Scientist: Our starting design is a 68-residue minibinder against a Mycolicibacterium transmembrane protein, or possibly one domain of it.

The target sequence is: MSPASSDDSAGLTRSKIENWDTSYLDTAATEWRQAATRSEGAFAQHRTNIASPGGTTWEGDAKDAALDRVTADCVVVGNQSTVLREAADIAENGRRDVTTARSEVVTAIKAAEDAGFNVDEDLLVTDARRWDITTIVERNKAAAEHAEDFR

The starting binder is: MSKKDELKELFKNMSPKEVRKFIKEMIKILVKAELKYIEKLVPVLPERSGGYFDRFENFLEKILKFLE

How does it sit?

Colleague: Every structure and binding outcome here is computed, with nothing measured. The binder has three helices. Helix 1 lies against the target's T107 to A115 stretch. The long helix 2 runs from target F117 and V125, past W20, to I90 and W32. Helix 3 meets target P3, L12 and W20.

Scientist: What does L30A do in helix 2?

Colleague: Predicted binding is about the same. Leucine touches target W20, V98, A101 and R102, while the shorter alanine keeps only W20 and A101. Binder L60 and I63 also lose contacts, so some thinning of this interface seems tolerated. The starting sequence remains the working design.

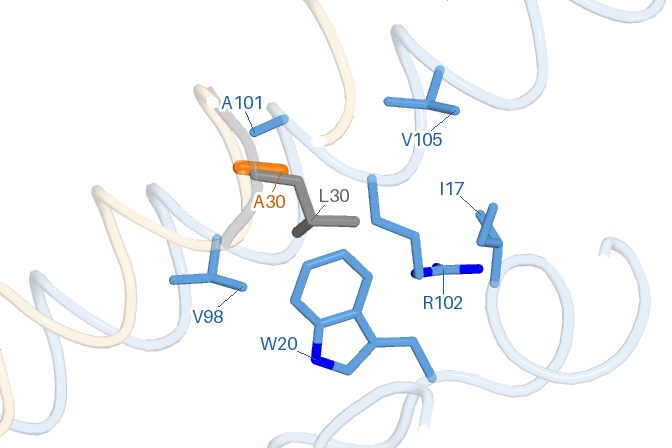
L30A is shown with the old side chain gray, the new one orange, and target residues including W20, V98, A101 and R102 blue. The close-ups each come from a single predicted structure, whose polar contacts are dashed; the description keeps to bonds found in a majority of the models.

Scientist: And S15A, in the loop before helix 2?

Colleague: It ranks level with the working design and is not kept. Either residue only grazes target F117, so the serine hydroxyl appears to offer the interface little.

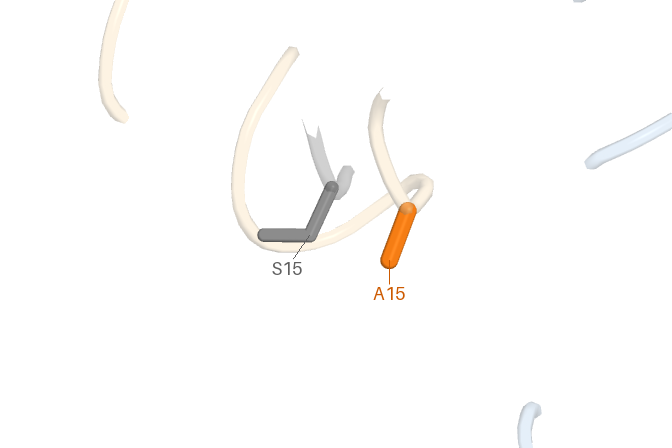
S15A is shown with no target residue near enough to draw.

Scientist: How about K3L, L7F and E34D together?

Colleague: Predicted affinity holds steady, and none is adopted. In helix 1, L3 gains contact with target E104 and T107, and F7 adds T107 to A108. In helix 2, the shorter D34 preserves the hydrogen bonds to target W20 and Y24, suggesting either carboxylate can reach them.

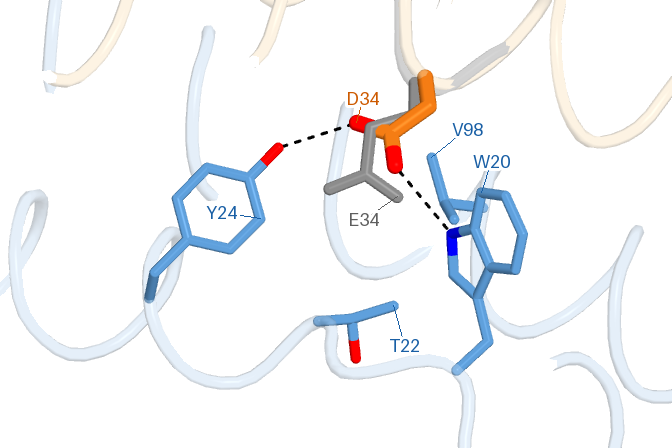
E34D is shown with target W20, T22, Y24 and V98.

Scientist: What happens with L30M, A33T and R48M?

Colleague: Predicted binding is stronger, and this variant becomes the working design. M30 keeps target W20, A101 and R102 but gives up V98. T33 rests against target D97 and V98, where alanine only brushes V98. In the loop after helix 2, R48 has no steady partner, whereas M48 lies against target W32. Binder V31 and F59 also gain target W20. Threonine plausibly fills spare room, and flexible, nonpolar methionine suits an aromatic surface, but no single change can take the credit.

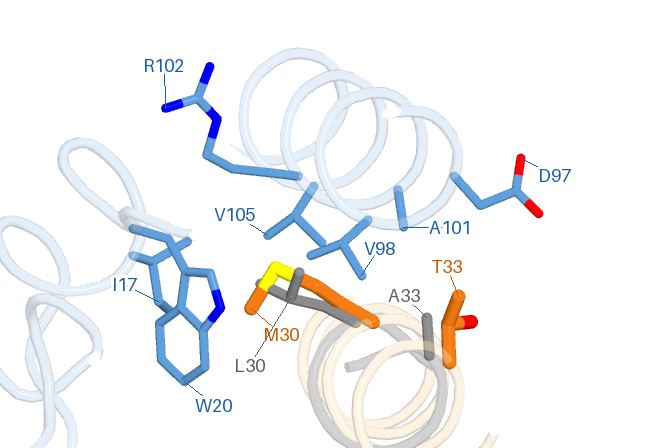
L30M and A33T are shown with target W20, D97, V98, A101 and R102.

Scientist: Then what about M48F?

Colleague: The ranking hardly moves, so M48 stays. Phenylalanine meets target L84 in place of W32, apparently an even trade between hydrophobic partners.

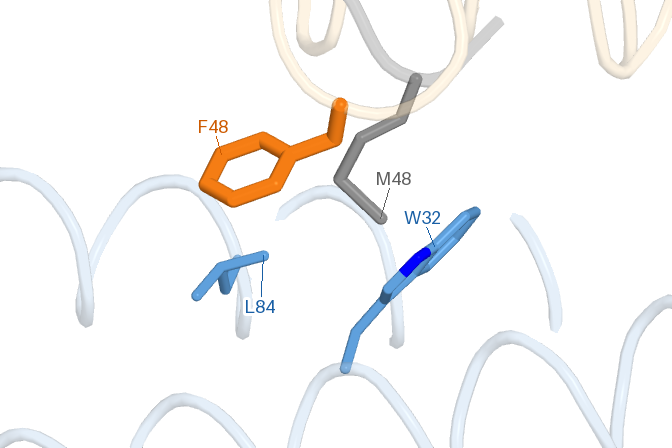
M48F is shown beside target W32 and L84.

Scientist: How do K8I, R55N and F59V fare?

Colleague: They leave predicted binding much as it is. I8 adds target A111 to the lysine's D114 and A115. In helix 3, position 55 has no steady contact either way, and the smaller V59 loses target S6 and W20. Gains may offset losses, and the changes are dropped.

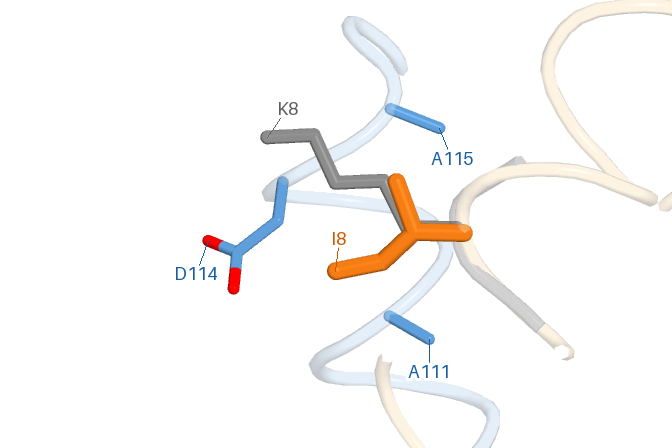
K8I is shown with target A111, D114 and A115.

Scientist: And V31Y, F66Y and L67M?

Colleague: This variant ranks about equal and is set aside. Y31 loses the valine's contact with target W20, and M67 loses the leucine's with target L12. Near the binder's end, position 66 shifts from target G11 and L12 to L12 and L123. The contacts don't explain why the losses cost so little.

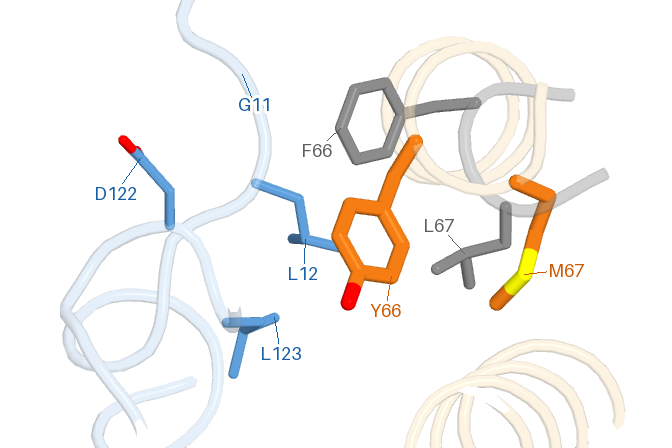
F66Y and L67M are shown with target G11, L12, D122 and L123.

Scientist: What comes of V19F, I38V and M48I?

Colleague: The combination is predicted to diminish binding, so the working design stands. Early in helix 2, V19 touches target F117 and V125; phenylalanine keeps V125 but exchanges F117 for A108 and A112. Position 38 skims target Y24 either way. I48 only brushes target W32 and L84, and binder K12 and L60 lose contacts. The bulky ring may shift the helices, or branched isoleucine may lack methionine's reach, but the cause isn't isolated.

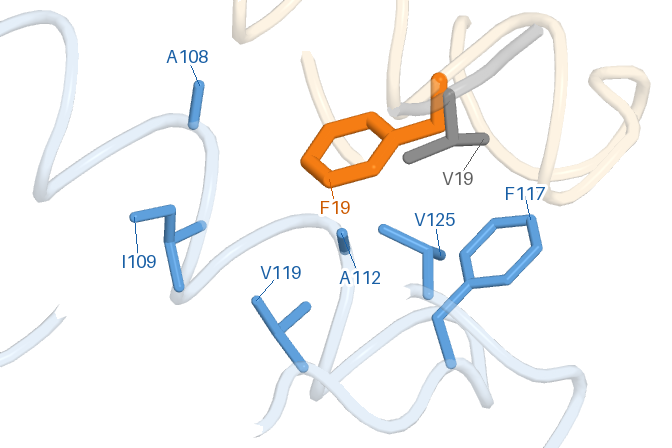
V19F is shown among target A108, A112, F117 and V125.

Scientist: What does K12R do in helix 1?

Colleague: Predicted affinity is essentially unchanged. Both long, positive side chains lean on target A115, as fits a conservative swap. K12 stays.

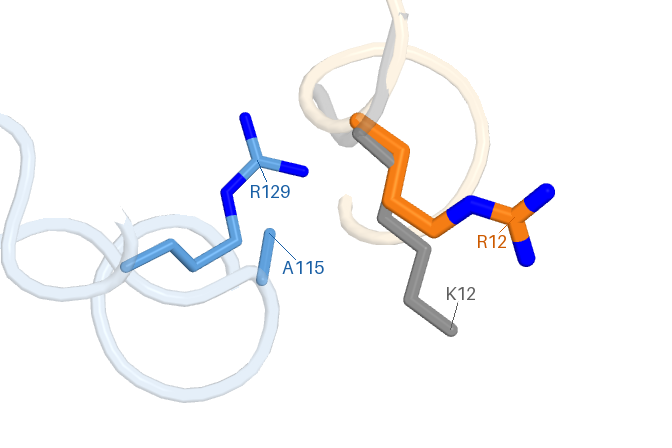
K12R is shown with target A115 and R129.

Scientist: Suppose we combine K4Q, E34L and F59N?

Colleague: Predicted binding is comparable, and they aren't carried forward. Q4 replaces the salt bridge to target D114 with a hydrogen bond. L34 gives up hydrogen bonds to target W20 and Y24 and makes nonpolar contact with W20, L25 and V98. N59 leaves target S6 and W20 to hydrogen-bond with the Y24 backbone. The new interactions may compensate for the old.

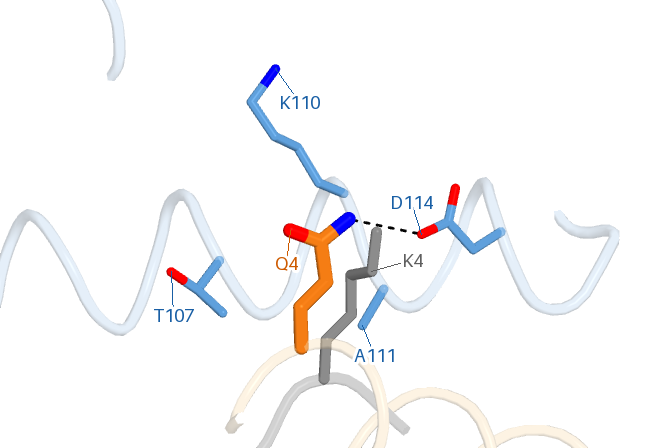
K4Q is shown with target T107, K110, A111 and D114.

Scientist: And F56I, in helix 3?

Colleague: Predicted affinity increases, and I56 joins the working design. Both side chains touch target P3 and Y24, so their own contacts don't explain the gain. Elsewhere, binder I38 now settles against target Y24. Perhaps a smaller hydrophobic residue lets helices 2 and 3 fit more closely around that tyrosine.

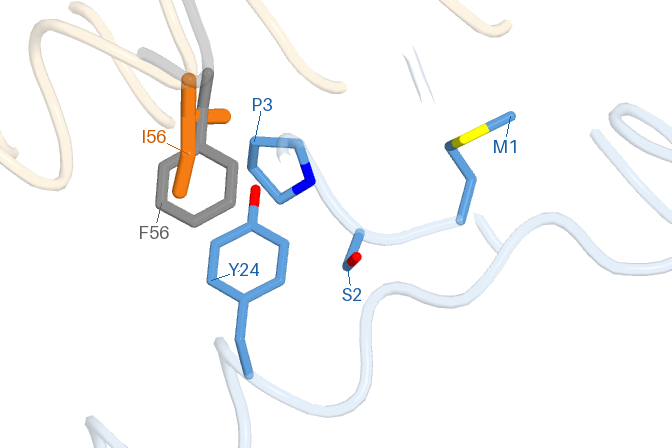
F56I is shown with target M1, S2, P3 and Y24.

Scientist: How does a variant with F11Q, I23V and F66Y compare?

Colleague: It ranks alongside the new working design without replacing it. F11 covers target A108, A111 and A112; glutamine stays on that patch and hydrogen-bonds to the backbones of A108 and A112. The shorter V23 keeps target I109 but loses A108, while position 66 slides from target A10 and G11 to G11 and L12. Polar contacts may make up for lost packing.

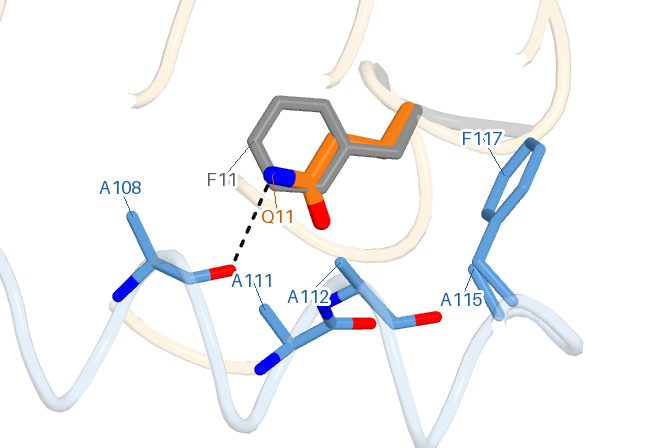
F11Q is shown with target A108, A111 and A112.

Scientist: What about K4A?

Colleague: There is no clear shift in predicted binding. Alanine loses the salt bridge to target D114 and scarcely reaches T107 and A111. That charge pair seems dispensable, as is common where water competes for charged groups. K4 is retained.

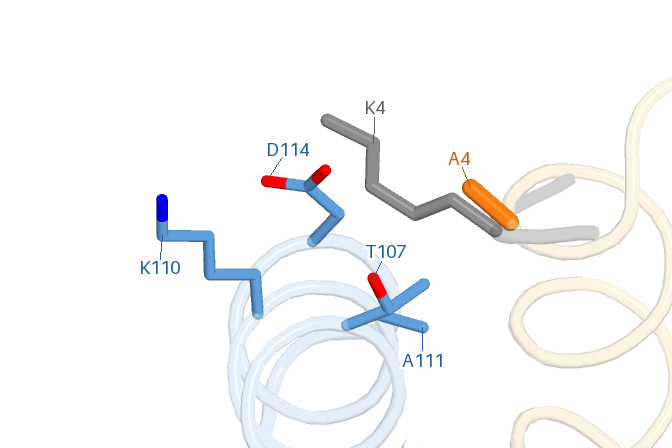
K4A is shown near target T107, A111 and D114.

Scientist: And F66Y by itself?

Colleague: It ranks about the same, so F66 remains. The ring again moves from target A10 and G11 to G11 and L12, and the added hydroxyl finds no hydrogen bond with the target.

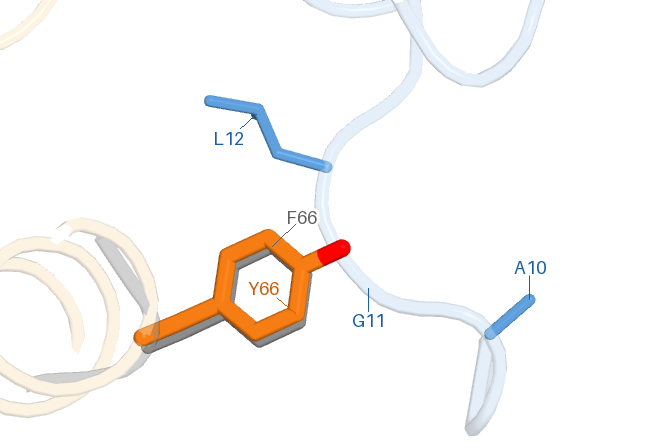
F66Y is shown beside target A10, G11 and L12.

Scientist: What does M26S do in helix 2?

Colleague: Predicted affinity changes little, and M26 stays. Methionine spans target E104, V105 and A108, while the small serine reaches only V105. Binder F22 picks up target A108, which may cover part of the gap.

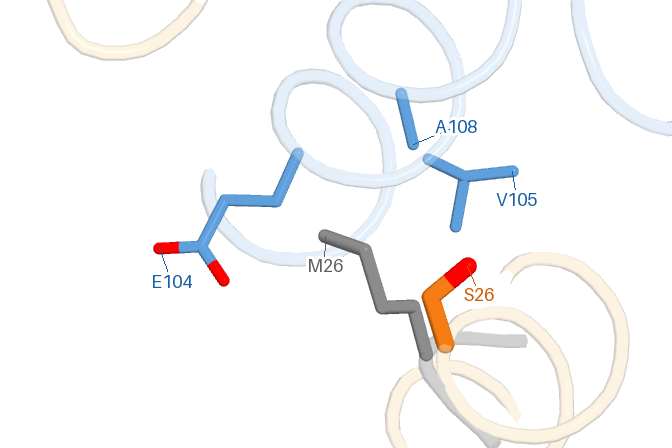
M26S is shown with target E104, V105 and A108.

Scientist: How about F59Y?

Colleague: Predicted binding is similar, and the change is left out. Phenylalanine touches target P3, S6 and W20, whereas tyrosine lies against S5. Together with the valine and asparagine variants, this suggests position 59 depends on no particular partner.

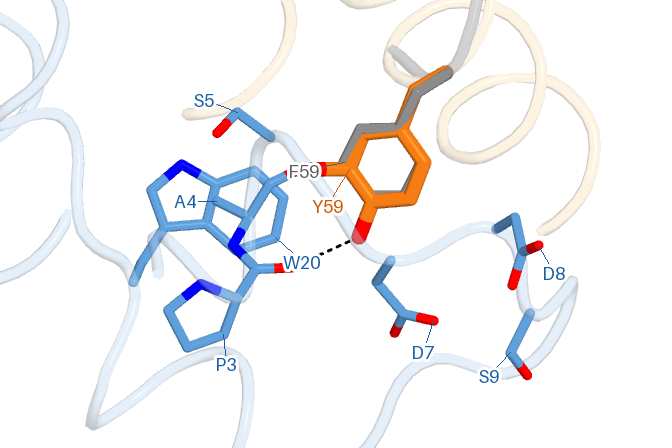
F59Y is shown with target residues including P3, S5 and W20.

Scientist: What if K4A and F59Y come with I63L?

Colleague: The ranking stays level, and none is kept. A4 again loses the salt bridge, and Y59 now hydrogen-bonds to the backbone of target S5. L63 keeps target L12 and adds W20, while binder V31 and L60 lose that tryptophan. One hydrophobic neighbour may be standing in for others.

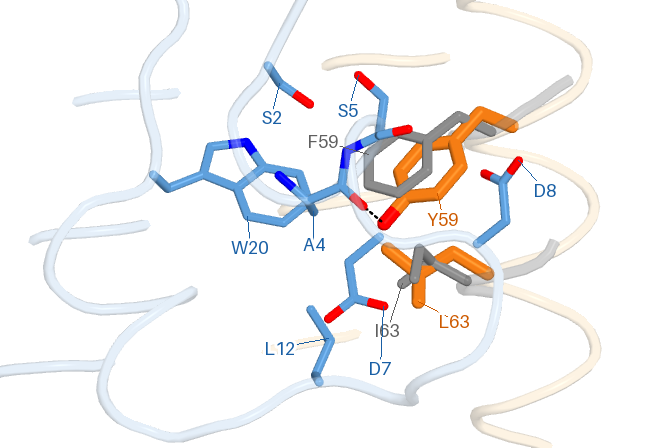
F59Y and I63L are shown with target residues including S5, L12 and W20.

Scientist: And I27V, in helix 2?

Colleague: It makes little difference to predicted affinity. Valine is one carbon smaller but still reaches target I17 and V105, so either branched side chain seems to fit. I27 stays.

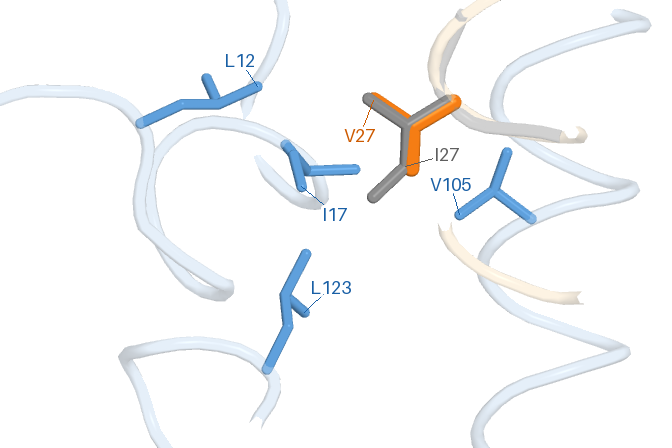
I27V is shown among target L12, I17, V105 and L123.

Scientist: What does F11L do?

Colleague: Predicted binding is on a par with the working design, which keeps F11. Leucine holds target A111 and A112 but loses A108, and binder R20 and E34 gain target F150 and T22, respectively. The alanine patch apparently doesn't require an aromatic ring.

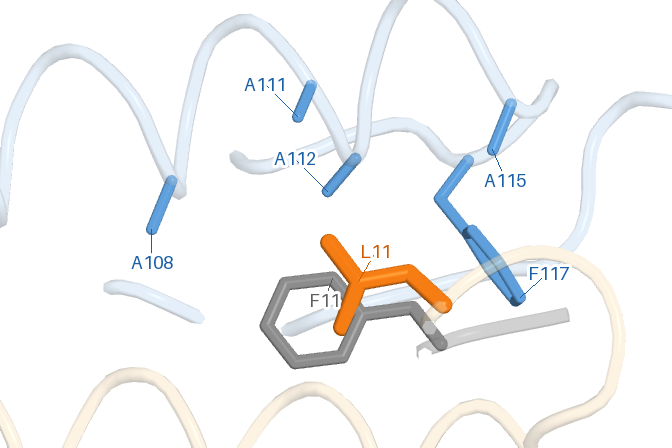
F11L is shown with target A108, A111 and A112.

Scientist: Which design comes out best overall?

Colleague: The one carrying L30M, A33T, R48M and F56I. It ranks higher than the start, and its interface is predicted with confidence.

Its sequence is: MSKKDELKELFKNMSPKEVRKFIKEMIKIMVKTELKYIEKLVPVLPEMSGGYFDRIENFLEKILKFLE

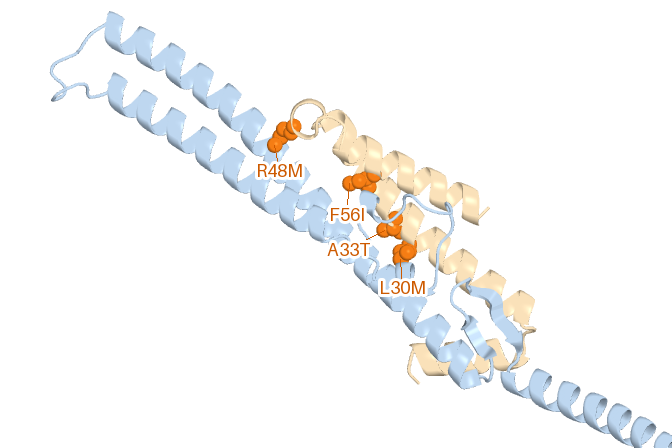
The whole final complex is shown with the target pale blue, the binder pale orange and side chains that differ from the start as orange spheres.

Scientist: So what does this target want from a binder?

Colleague: The predictions favor a long, mostly hydrophobic face centred on helix 2. Binder P16 and V19 cover target F117 and V125, binder I23 and I27 meet target I109, V105 and I17, and binder L41 and L45 lie against target W32. Binder Y37 hydrogen-bonds to target D97, and binder E34 to target W20 and Y24. Positions 16, 37, 41 and 45 are never varied, so their importance is inferred from contacts alone, and a variant with leucine at 34 holds its rank.

They also favor M30, T33 and M48 as a set, with methionine or phenylalanine at 48 serving the target's W32 and L84 patch about equally. The clearest single preference is isoleucine over phenylalanine at 56, beside target P3 and Y24. Binder positions 4, 11, 26, 59 and 66 are more forgiving, and extra contacts alone don't reliably strengthen predicted binding. The combination to avoid is bulky F19 with the branched V38 and I48. The predictions favor keeping a compact residue at 19, isoleucine at 38 and a nonpolar side chain with good reach at 48.